The starting design is an antibody Fv modelled against a Clr5 domain-containing protein from Dactylonectria estremocensis. All structures and binding effects described here come from computation, and none has been measured in a laboratory.

Target: MPRPVINISHLRQEITILYEDELTIQSIIESLSSDYGIGIGRSTLYRNLKEWGLSRQVKTTTSPALRDRIKQMFFQDCLKDKLILRRLQDEGYTISIAGLRKIRKEHGMFRR

Starting design: VH: EVQLQQSGPELVKPGASVKVSCKASGYTFKYGRLYWVKQNHGESLEWIAYINLLPGKAFYNQKFQGKATVTLDKSSSTAFMHLNSLTSEDSAVYYCARLTMLGSFWGQGTLVTVSA VL: QAVVTQESALTTSPGETVTLTCRSSTGAAMTVFLVNWVQEKPDHLFSGLIGVMNNRAPGVPARFSGSLTGDKAVLTITGAQTEDEAIYFCALQYGRNLVFGGGTKLTVL

Folding the sequences together gives this model.
Amino acid sequence: MPRPVINISHLRQEITILYEDELTIQSIIESLSSDYGIGIGRSTLYRNLKEWGLSRQVKTTTSPALRDRIKQMFFQDCLKDKLILRRLQDEGYTISIAGLRKIRKEHGMFRR
Amino acid sequence: EVQLQQSGPELVKPGASVKVSCKASGYTFKYGRLYWVKQNHGESLEWIAYINLLPGKAFYNQKFQGKATVTLDKSSSTAFMHLNSLTSEDSAVYYCARLTMLGSFWGQGTLVTVSA
Amino acid sequence: QAVVTQESALTTSPGETVTLTCRSSTGAAMTVFLVNWVQEKPDHLFSGLIGVMNNRAPGVPARFSGSLTGDKAVLTITGAQTEDEAIYFCALQYGRNLVFGGGTKLTVL
Repeated sequence: MPRPVINISHLRQEITILYEDELTIQSIIESLSSDYGIGIGRSTLYRNLKEWGLSRQVKTTTSPALRDRIKQMFFQDCLKDKLILRRLQDEGYTISIAGLRKIRKEHGMFRR
Repeated sequence: EVQLQQSGPELVKPGASVKVSCKASGYTFKYGRLYWVKQNHGESLEWIAYINLLPGKAFYNQKFQGKATVTLDKSSSTAFMHLNSLTSEDSAVYYCARLTMLGSFWGQGTLVTVSA
Repeated sequence: QAVVTQESALTTSPGETVTLTCRSSTGAAMTVFLVNWVQEKPDHLFSGLIGVMNNRAPGVPARFSGSLTGDKAVLTITGAQTEDEAIYFCALQYGRNLVFGGGTKLTVL
């Protein structure tokens, strides 16, 4: 069952400031829960950030720095895609699991 | 129950510095915003700064830029505010506070007296 | 810089309903702010009354309520009691700023 849609537009200014203060996505979610009692998922927050023009999704998917960060997490830290995705999102990248897998495939990142 | 316990009063001379501490208990000291507030003579209140507990970065009221520095020690669940180059105008009660949907939680205040 | 204005003093009697108001000098609608109400009792004892989402803090008597009307935030005490004698501050959060009103001294005779 999909989660009910939660209207957070009244907190747009607060969420914008938290994003501009460079909190990770996880820290924003936890701060909304802790300070405002608002439980939202990452997809809901990403959707609102995109709607407000704060998402960097398009710009970051082509970056050599993003590719190298993924390589480090995949080969050196031996993280599974789920954890790689979470860490990238916490670092401010807007990327889907499909986007992550596409980058890995395009750059030959696979395990034996 | 959320509690913020501040360090005791300070009596210092002009030009000196002080460091006020604010120890949190009764909640996880990991997320959210902590404010520092000055209560002037005559009861007025001014925000000085806030710090987002994660990543631990502080943001300042322009009036206090260069005067105050806010830091964290996460291992002790304690925030600090350092005030430099003190003058008599810095004599005040200083509070740490956390504002939430459940109201605000305030430290007991730290009296700083700057006297020649 | 926005100034937040409150009544400097109000006098009421036990059992009466009293309203305290808070507004921004810019005339902005109060809905653009996150509003908090705080009570200061003697010896600099601050207690949060109404949180940033207009919620009453735990343990605060039901006679305290907050509301927003146009350019004003309103704290209402329905059936004031002698222990409600205090100074009441509103705090308006906008962006990174937190601006306090000058406080209202409430006397309950």

Binder residues carry H: for the heavy chain or L: for the light chain, and target residues have no prefix. Numbering runs sequentially along each chain rather than following an antibody scheme.

The Fv sits on a largely helical surface bearing the acidic residues E14, D21 and D35. Heavy-chain loops reach D21, L23 and the stretch from S27 to G37, while the light chain covers H10, E14, I17, D21 and Y36. This design is the current lead until a mutant improves on it.

## Mutant 1: H:Y50F and H:L54A

This CDR-H2 pair is predicted to bind worse. H:Y50 hydrogen-bonds to D21, while H:L54 only grazes L23 and S27. Phenylalanine lacks the hydroxyl for that bond, a plausible cost, but the mutant has no reliable pose in which to check.

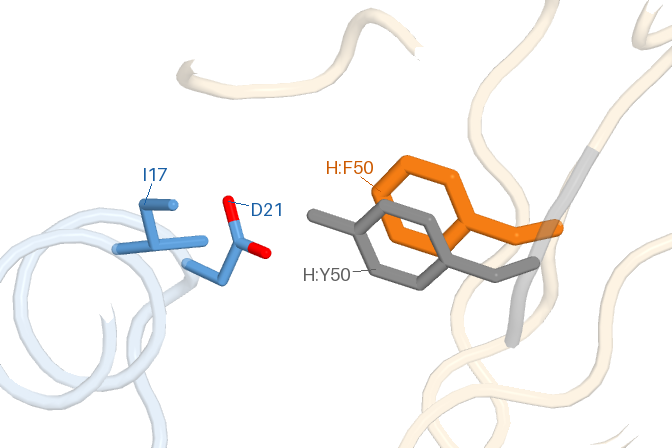
H:Y50F beside I17 and D21, with the old side chain gray, the new one orange and target residues blue. These views use one predicted model apiece and draw its polar contacts as dashes; a bond that most other predictions lack is treated as absent in the text.

## Mutant 2: H:Y31V and H:R98T

These mutations come out behind in the prediction. In CDR-H1, H:Y31 rests against S27 and E30; in CDR-H3, H:R98 hydrogen-bonds to S34 and forms a salt bridge with D35. Both replacements are shorter and threonine is uncharged, so lost reach and charge may explain the uncertain docking.

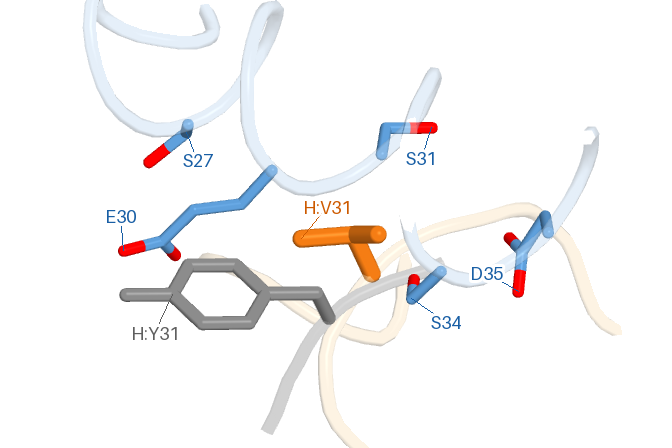
H:Y31V with S27, E30, S34 and D35.

## Mutant 3: L:M53W and L:R96L

The combination is predicted to be deleterious. L:M53 in CDR-L2 touches H10, and L:R96 in CDR-L3 lies along I17 while pairing with D21. Leucine cannot keep that salt bridge, and tryptophan may crowd H10. With no dependable pose, either could be responsible.

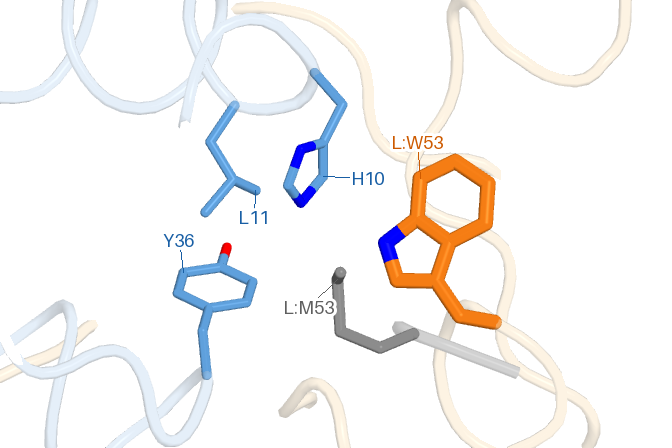
L:M53W near H10, L11 and Y36, overlaid on the earlier pose.

## Mutant 4: H:G32R and H:R33F

Binding is predicted to be worse with this CDR-H1 pair. The H:G32 backbone hydrogen-bonds to S31, and H:R33 forms salt bridges with E14 and D21. The mutant's placement is unclear, but shifting the arginine by one position probably points its charge elsewhere and leaves phenylalanine facing the acids.

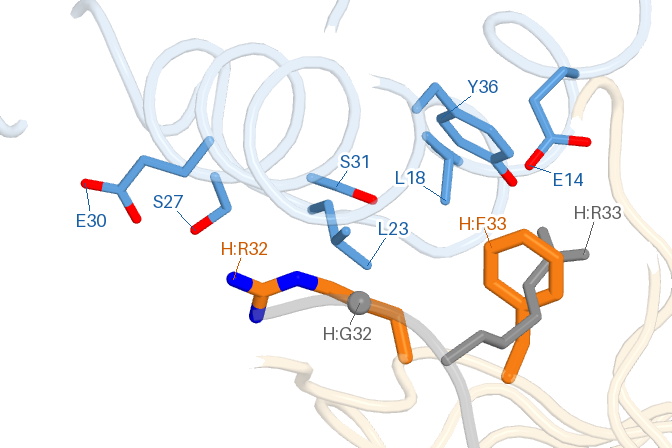
H:G32R and H:R33F near E14, L18 and S31.

## Mutant 5: H:F59N and L:M53S

Together these are predicted to be neutral, and the current lead stays. In CDR-H2, H:N59 replaces packing against D21 with a hydrogen bond, while L:S53 loses touch with H10. Elsewhere, H:K57 meets D21 and L:Y94 bonds to Q13, but the bonds from H:R98 to S34 and L:Q93 to E14 disappear. Gains and losses seem to cancel.

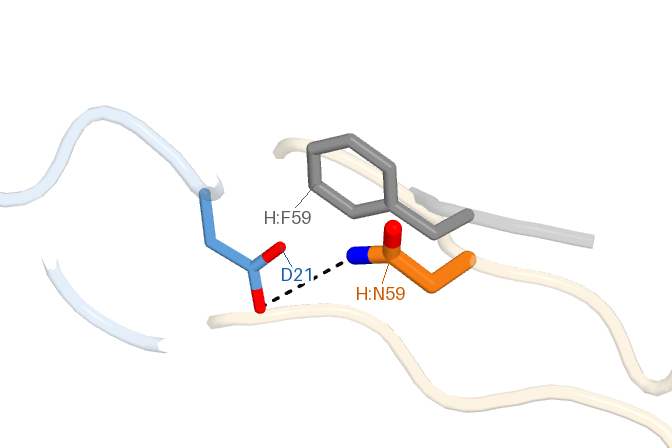
H:F59N beside D21.

## Mutant 6: H:G32S and H:R33D

This mutant is predicted to bind worse and finds no clear pose. Aspartate puts a negative charge where H:R33 paired with E14 and D21, so repulsion is likely. Serine may also constrain the glycine backbone that bonded to S31.

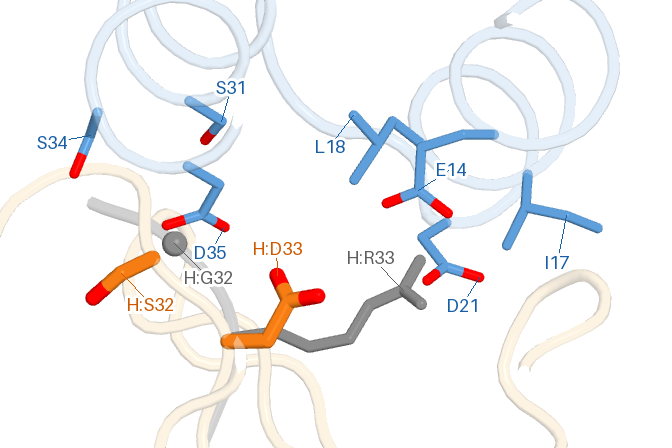
H:G32S and H:R33D near E14, D21 and S31, overlaid on the earlier pose.

## Mutant 7: H:N52E and L:Q93R

The prediction puts this pair behind. H:N52 in CDR-H2 hydrogen-bonds to D21 and touches L23, while L:Q93 in CDR-L3 bonds to E14. The new contacts are unresolved, but glutamate would be expected to repel D21, whereas arginine could complement E14.

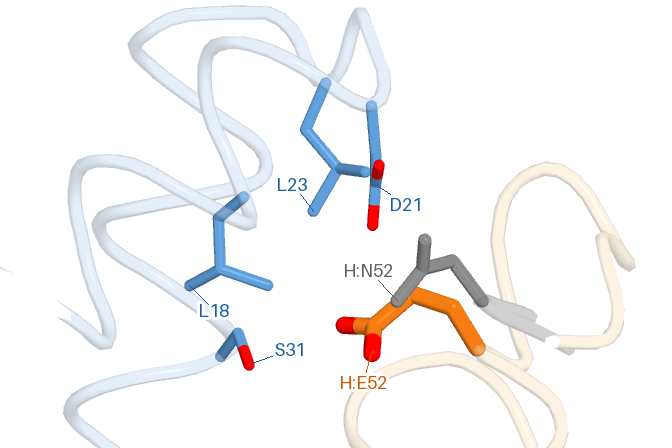
H:N52E near L18, D21 and L23.

## Mutant 8: H:K57H and L:Q93R

This pair is predicted to bind better and becomes the current lead. L:R93 turns the hydrogen bond with E14 into a salt bridge, and both bonds to and lies against Y36. L:L34 also gains contact with E14. Position H:57 in CDR-H2 makes no stable contact before or after, so the arginine is the likelier source of the gain. That also points to H:N52E as the liability in mutant 7.

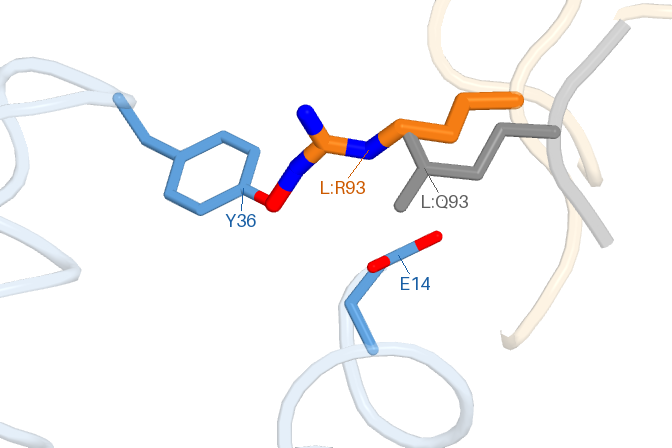
L:Q93R with E14 and Y36.

## Mutant 9: H:N52L and L:Y94N

These mutations come out far behind in the prediction, with no trustworthy pose. Leucine resembles asparagine in size but cannot hydrogen-bond to D21. In CDR-L3, asparagine removes the ring that L:Y94 lays against Q13. Either loss could matter.

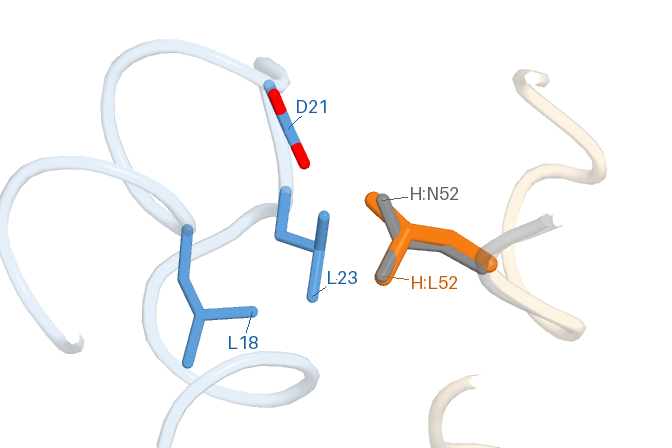
H:N52L near L18, D21 and L23, overlaid on the earlier pose.

## Mutant 10: H:Y31N and H:T100Y

Much worse binding is predicted here. H:Y31 gives up the ring that covers S27 and E30, while H:T100, which sits against D35 in CDR-H3, becomes far bulkier. Lost packing and crowding are both plausible, though the docking is too uncertain to tell.

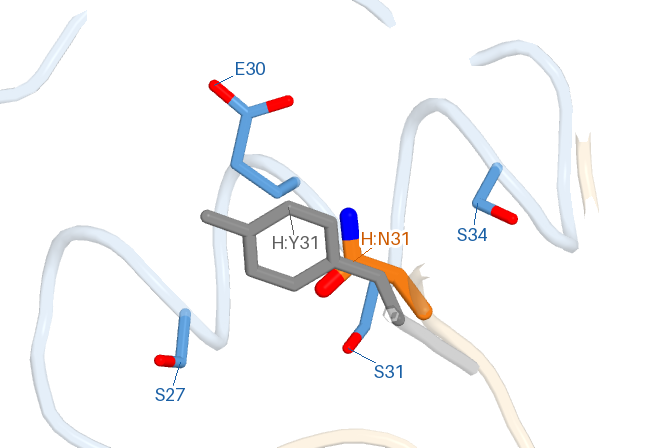
H:Y31N near S27, E30 and S34, overlaid on the earlier pose.

## Mutant 11: H:R33L and L:Y94W

The pair is predicted to be strongly deleterious. In the current lead, H:R33 pairs with E14 and D21, and its backbone bonds to D35. Leucine offers these acids no charge, and tryptophan may fit poorly against Q13. No credible pose emerges.

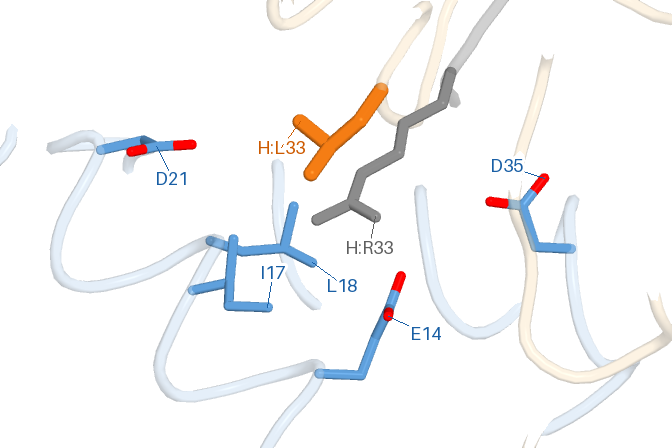
H:R33L near E14, D21 and D35.

## Mutant 12: H:Y31D and H:R33G

This mutant is predicted to bind far worse and cannot be placed reliably. Glycine removes the H:R33 salt bridges, and aspartate replaces the H:Y31 ring with a negative charge near E30. Aromatic, acidic, aliphatic and glycine replacements at H:33 have all fared poorly, suggesting that its positive charge matters, although each came with another mutation.

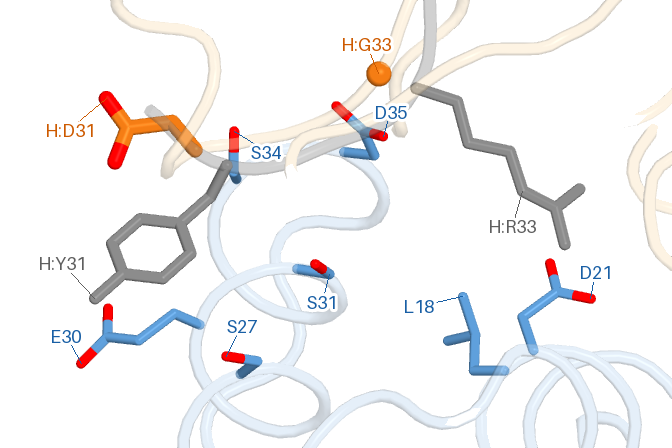
H:Y31D and H:R33G near D21, S27, E30 and D35, overlaid on the earlier pose.

## Mutant 13: H:M101I and L:L34I

These conservative changes are predicted to bind worse. In CDR-H3, H:I101 keeps the backbone bond to D35 and contact with Y36, but loses G37. In CDR-L1, L:I34 keeps Y36 but loses L11 and E14. Although L:R93 gains a salt bridge with D35, its hydrogen bond to Y36 goes, as do the contacts of L:V52 with Y36 and L:M53 with H10. Isoleucine branches next to the backbone, which may spoil the fit around Y36.

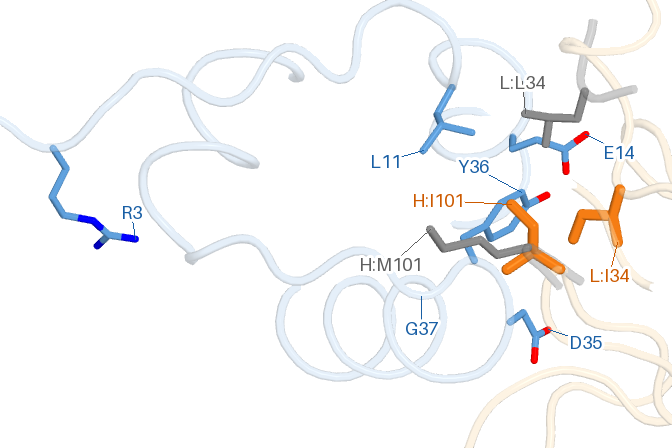
H:M101I and L:L34I with L11, E14, D35, Y36 and G37.

## Mutant 14: H:M101P and L:G95S

The prediction places this mutant far behind. H:M101 bonds backbone to backbone with D35; proline lacks an amide hydrogen and restricts the loop, so it could break that link. Serine adds bulk where L:G95 in CDR-L3 skims Q13, E14 and I17. No settled pose confirms either explanation.

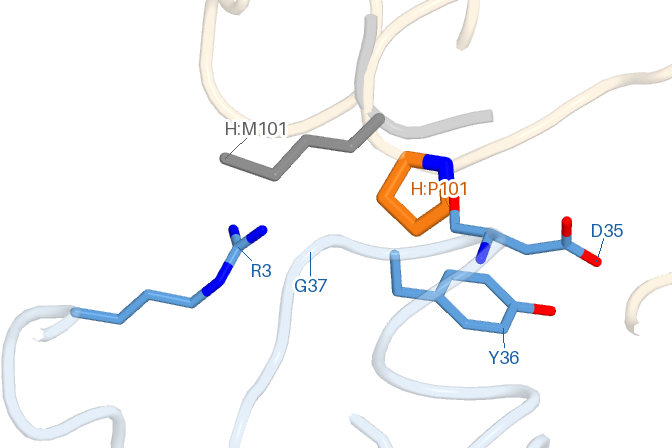
H:M101P near D35, Y36 and G37, overlaid on the earlier pose.

## Mutant 15: H:N52H and H:L54D

This pair is predicted to be beneficial and becomes the current lead. H:H52 preserves the bond to D21 and contact with L23, and adds packing against D21. Unlike glutamate or leucine, histidine can donate a hydrogen bond as asparagine does. H:D54 bonds to S27 through both backbone and side chain, where leucine made only glancing contact.

H:H57 also gains a bond to the D21 backbone. The added CDR-H2 contacts appear to outweigh lost packing of L:L34 on L11 and Y36 and of L:R93 on Y36, though neither mutation can be credited alone.

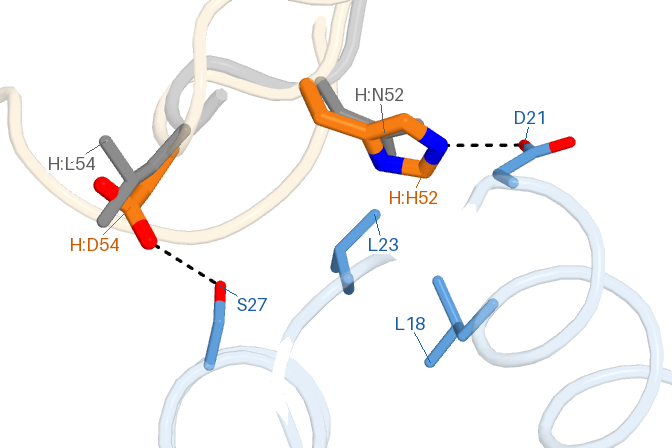
H:N52H and H:L54D with D21, L23 and S27.

## Mutant 16: H:H57K and H:L99F

These mutations come out ahead in the prediction and are carried forward. The restored H:K57 trades histidine's bond to the D21 backbone for a salt bridge with E22. Lysine had no stable contact here originally, so the altered CDR-H2 may position it better. In CDR-H3, H:F99 just brushes D35, where leucine made no lasting contact; its share of the gain is unknown.

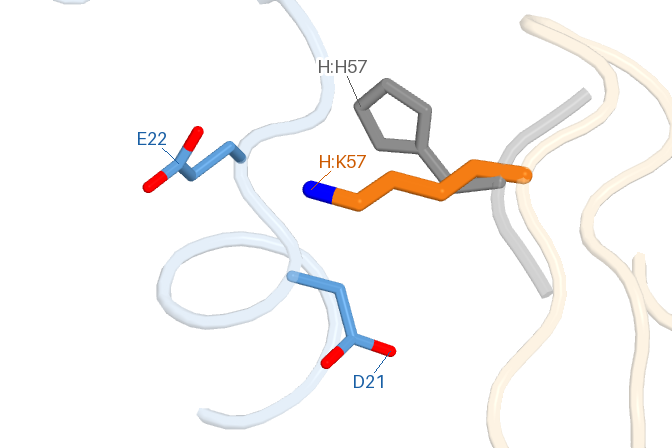
H:H57K with D21 and E22.

## Mutant 17: H:R98Q and L:G95E

This mutant is predicted to bind much worse. H:R98 bonds to the backbone and side chain of S34 and pairs with D35, whereas glutamine scarcely reaches D35. L:E95 touches I17 but loses glycine's backbone bond to Q13. H:Y31 gains contact with S27, while H:D54 loses its backbone bond there. Removing a positive charge and adding a negative one probably suits this acidic surface poorly.

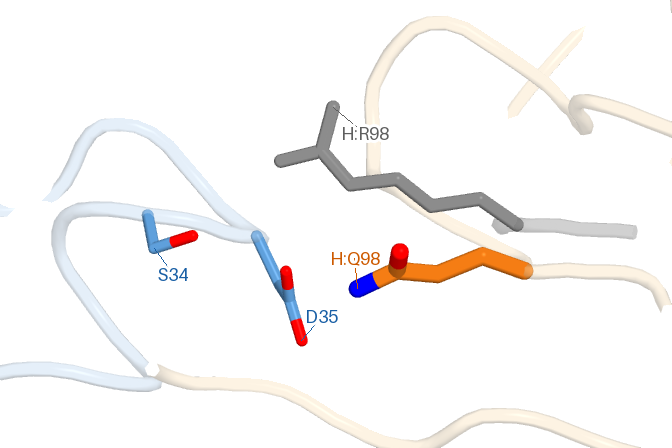
H:R98Q with S34 and D35.

## The final design

Mutant 16 is the best overall and is predicted to bind far better than the start, with moderate confidence in its interface. It carries H:N52H, H:L54D, H:L99F and L:Q93R, while H:57 is back to lysine.

Final design: VH: EVQLQQSGPELVKPGASVKVSCKASGYTFKYGRLYWVKQNHGESLEWIAYIHLDPGKAFYNQKFQGKATVTLDKSSSTAFMHLNSLTSEDSAVYYCARFTMLGSFWGQGTLVTVSA VL: QAVVTQESALTTSPGETVTLTCRSSTGAAMTVFLVNWVQEKPDHLFSGLIGVMNNRAPGVPARFSGSLTGDKAVLTITGAQTEDEAIYFCALRYGRNLVFGGGTKLTVL

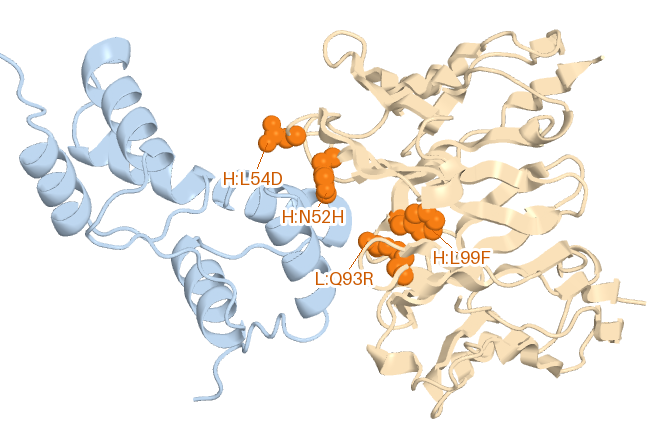
The final complex, with the target pale blue, the binder pale orange and side chains that differ from the start as orange spheres.

## What this target wants

The predictions favor positive side chains facing the target's acids: H:R33 and L:R93 at E14, L:R96 at D21, H:K57 at E22 and H:R98 at D35. They also favor hydrogen-bond donors around D21, as in H:Y50 and H:H52, and a short polar partner for S27, as in H:D54. Packing comes from H:Y31 on E30, L:Y94 on Q13 and H:M101 on Y36, with backbone bonds from H:M101 to D35 and L:G95 to Q13.

They disfavor removing the arginines, placing acids at H:33 or H:52, enlarging L:G95, and putting proline or isoleucine at H:101. Because every mutation was tested in a pair, these preferences for single positions remain inferences.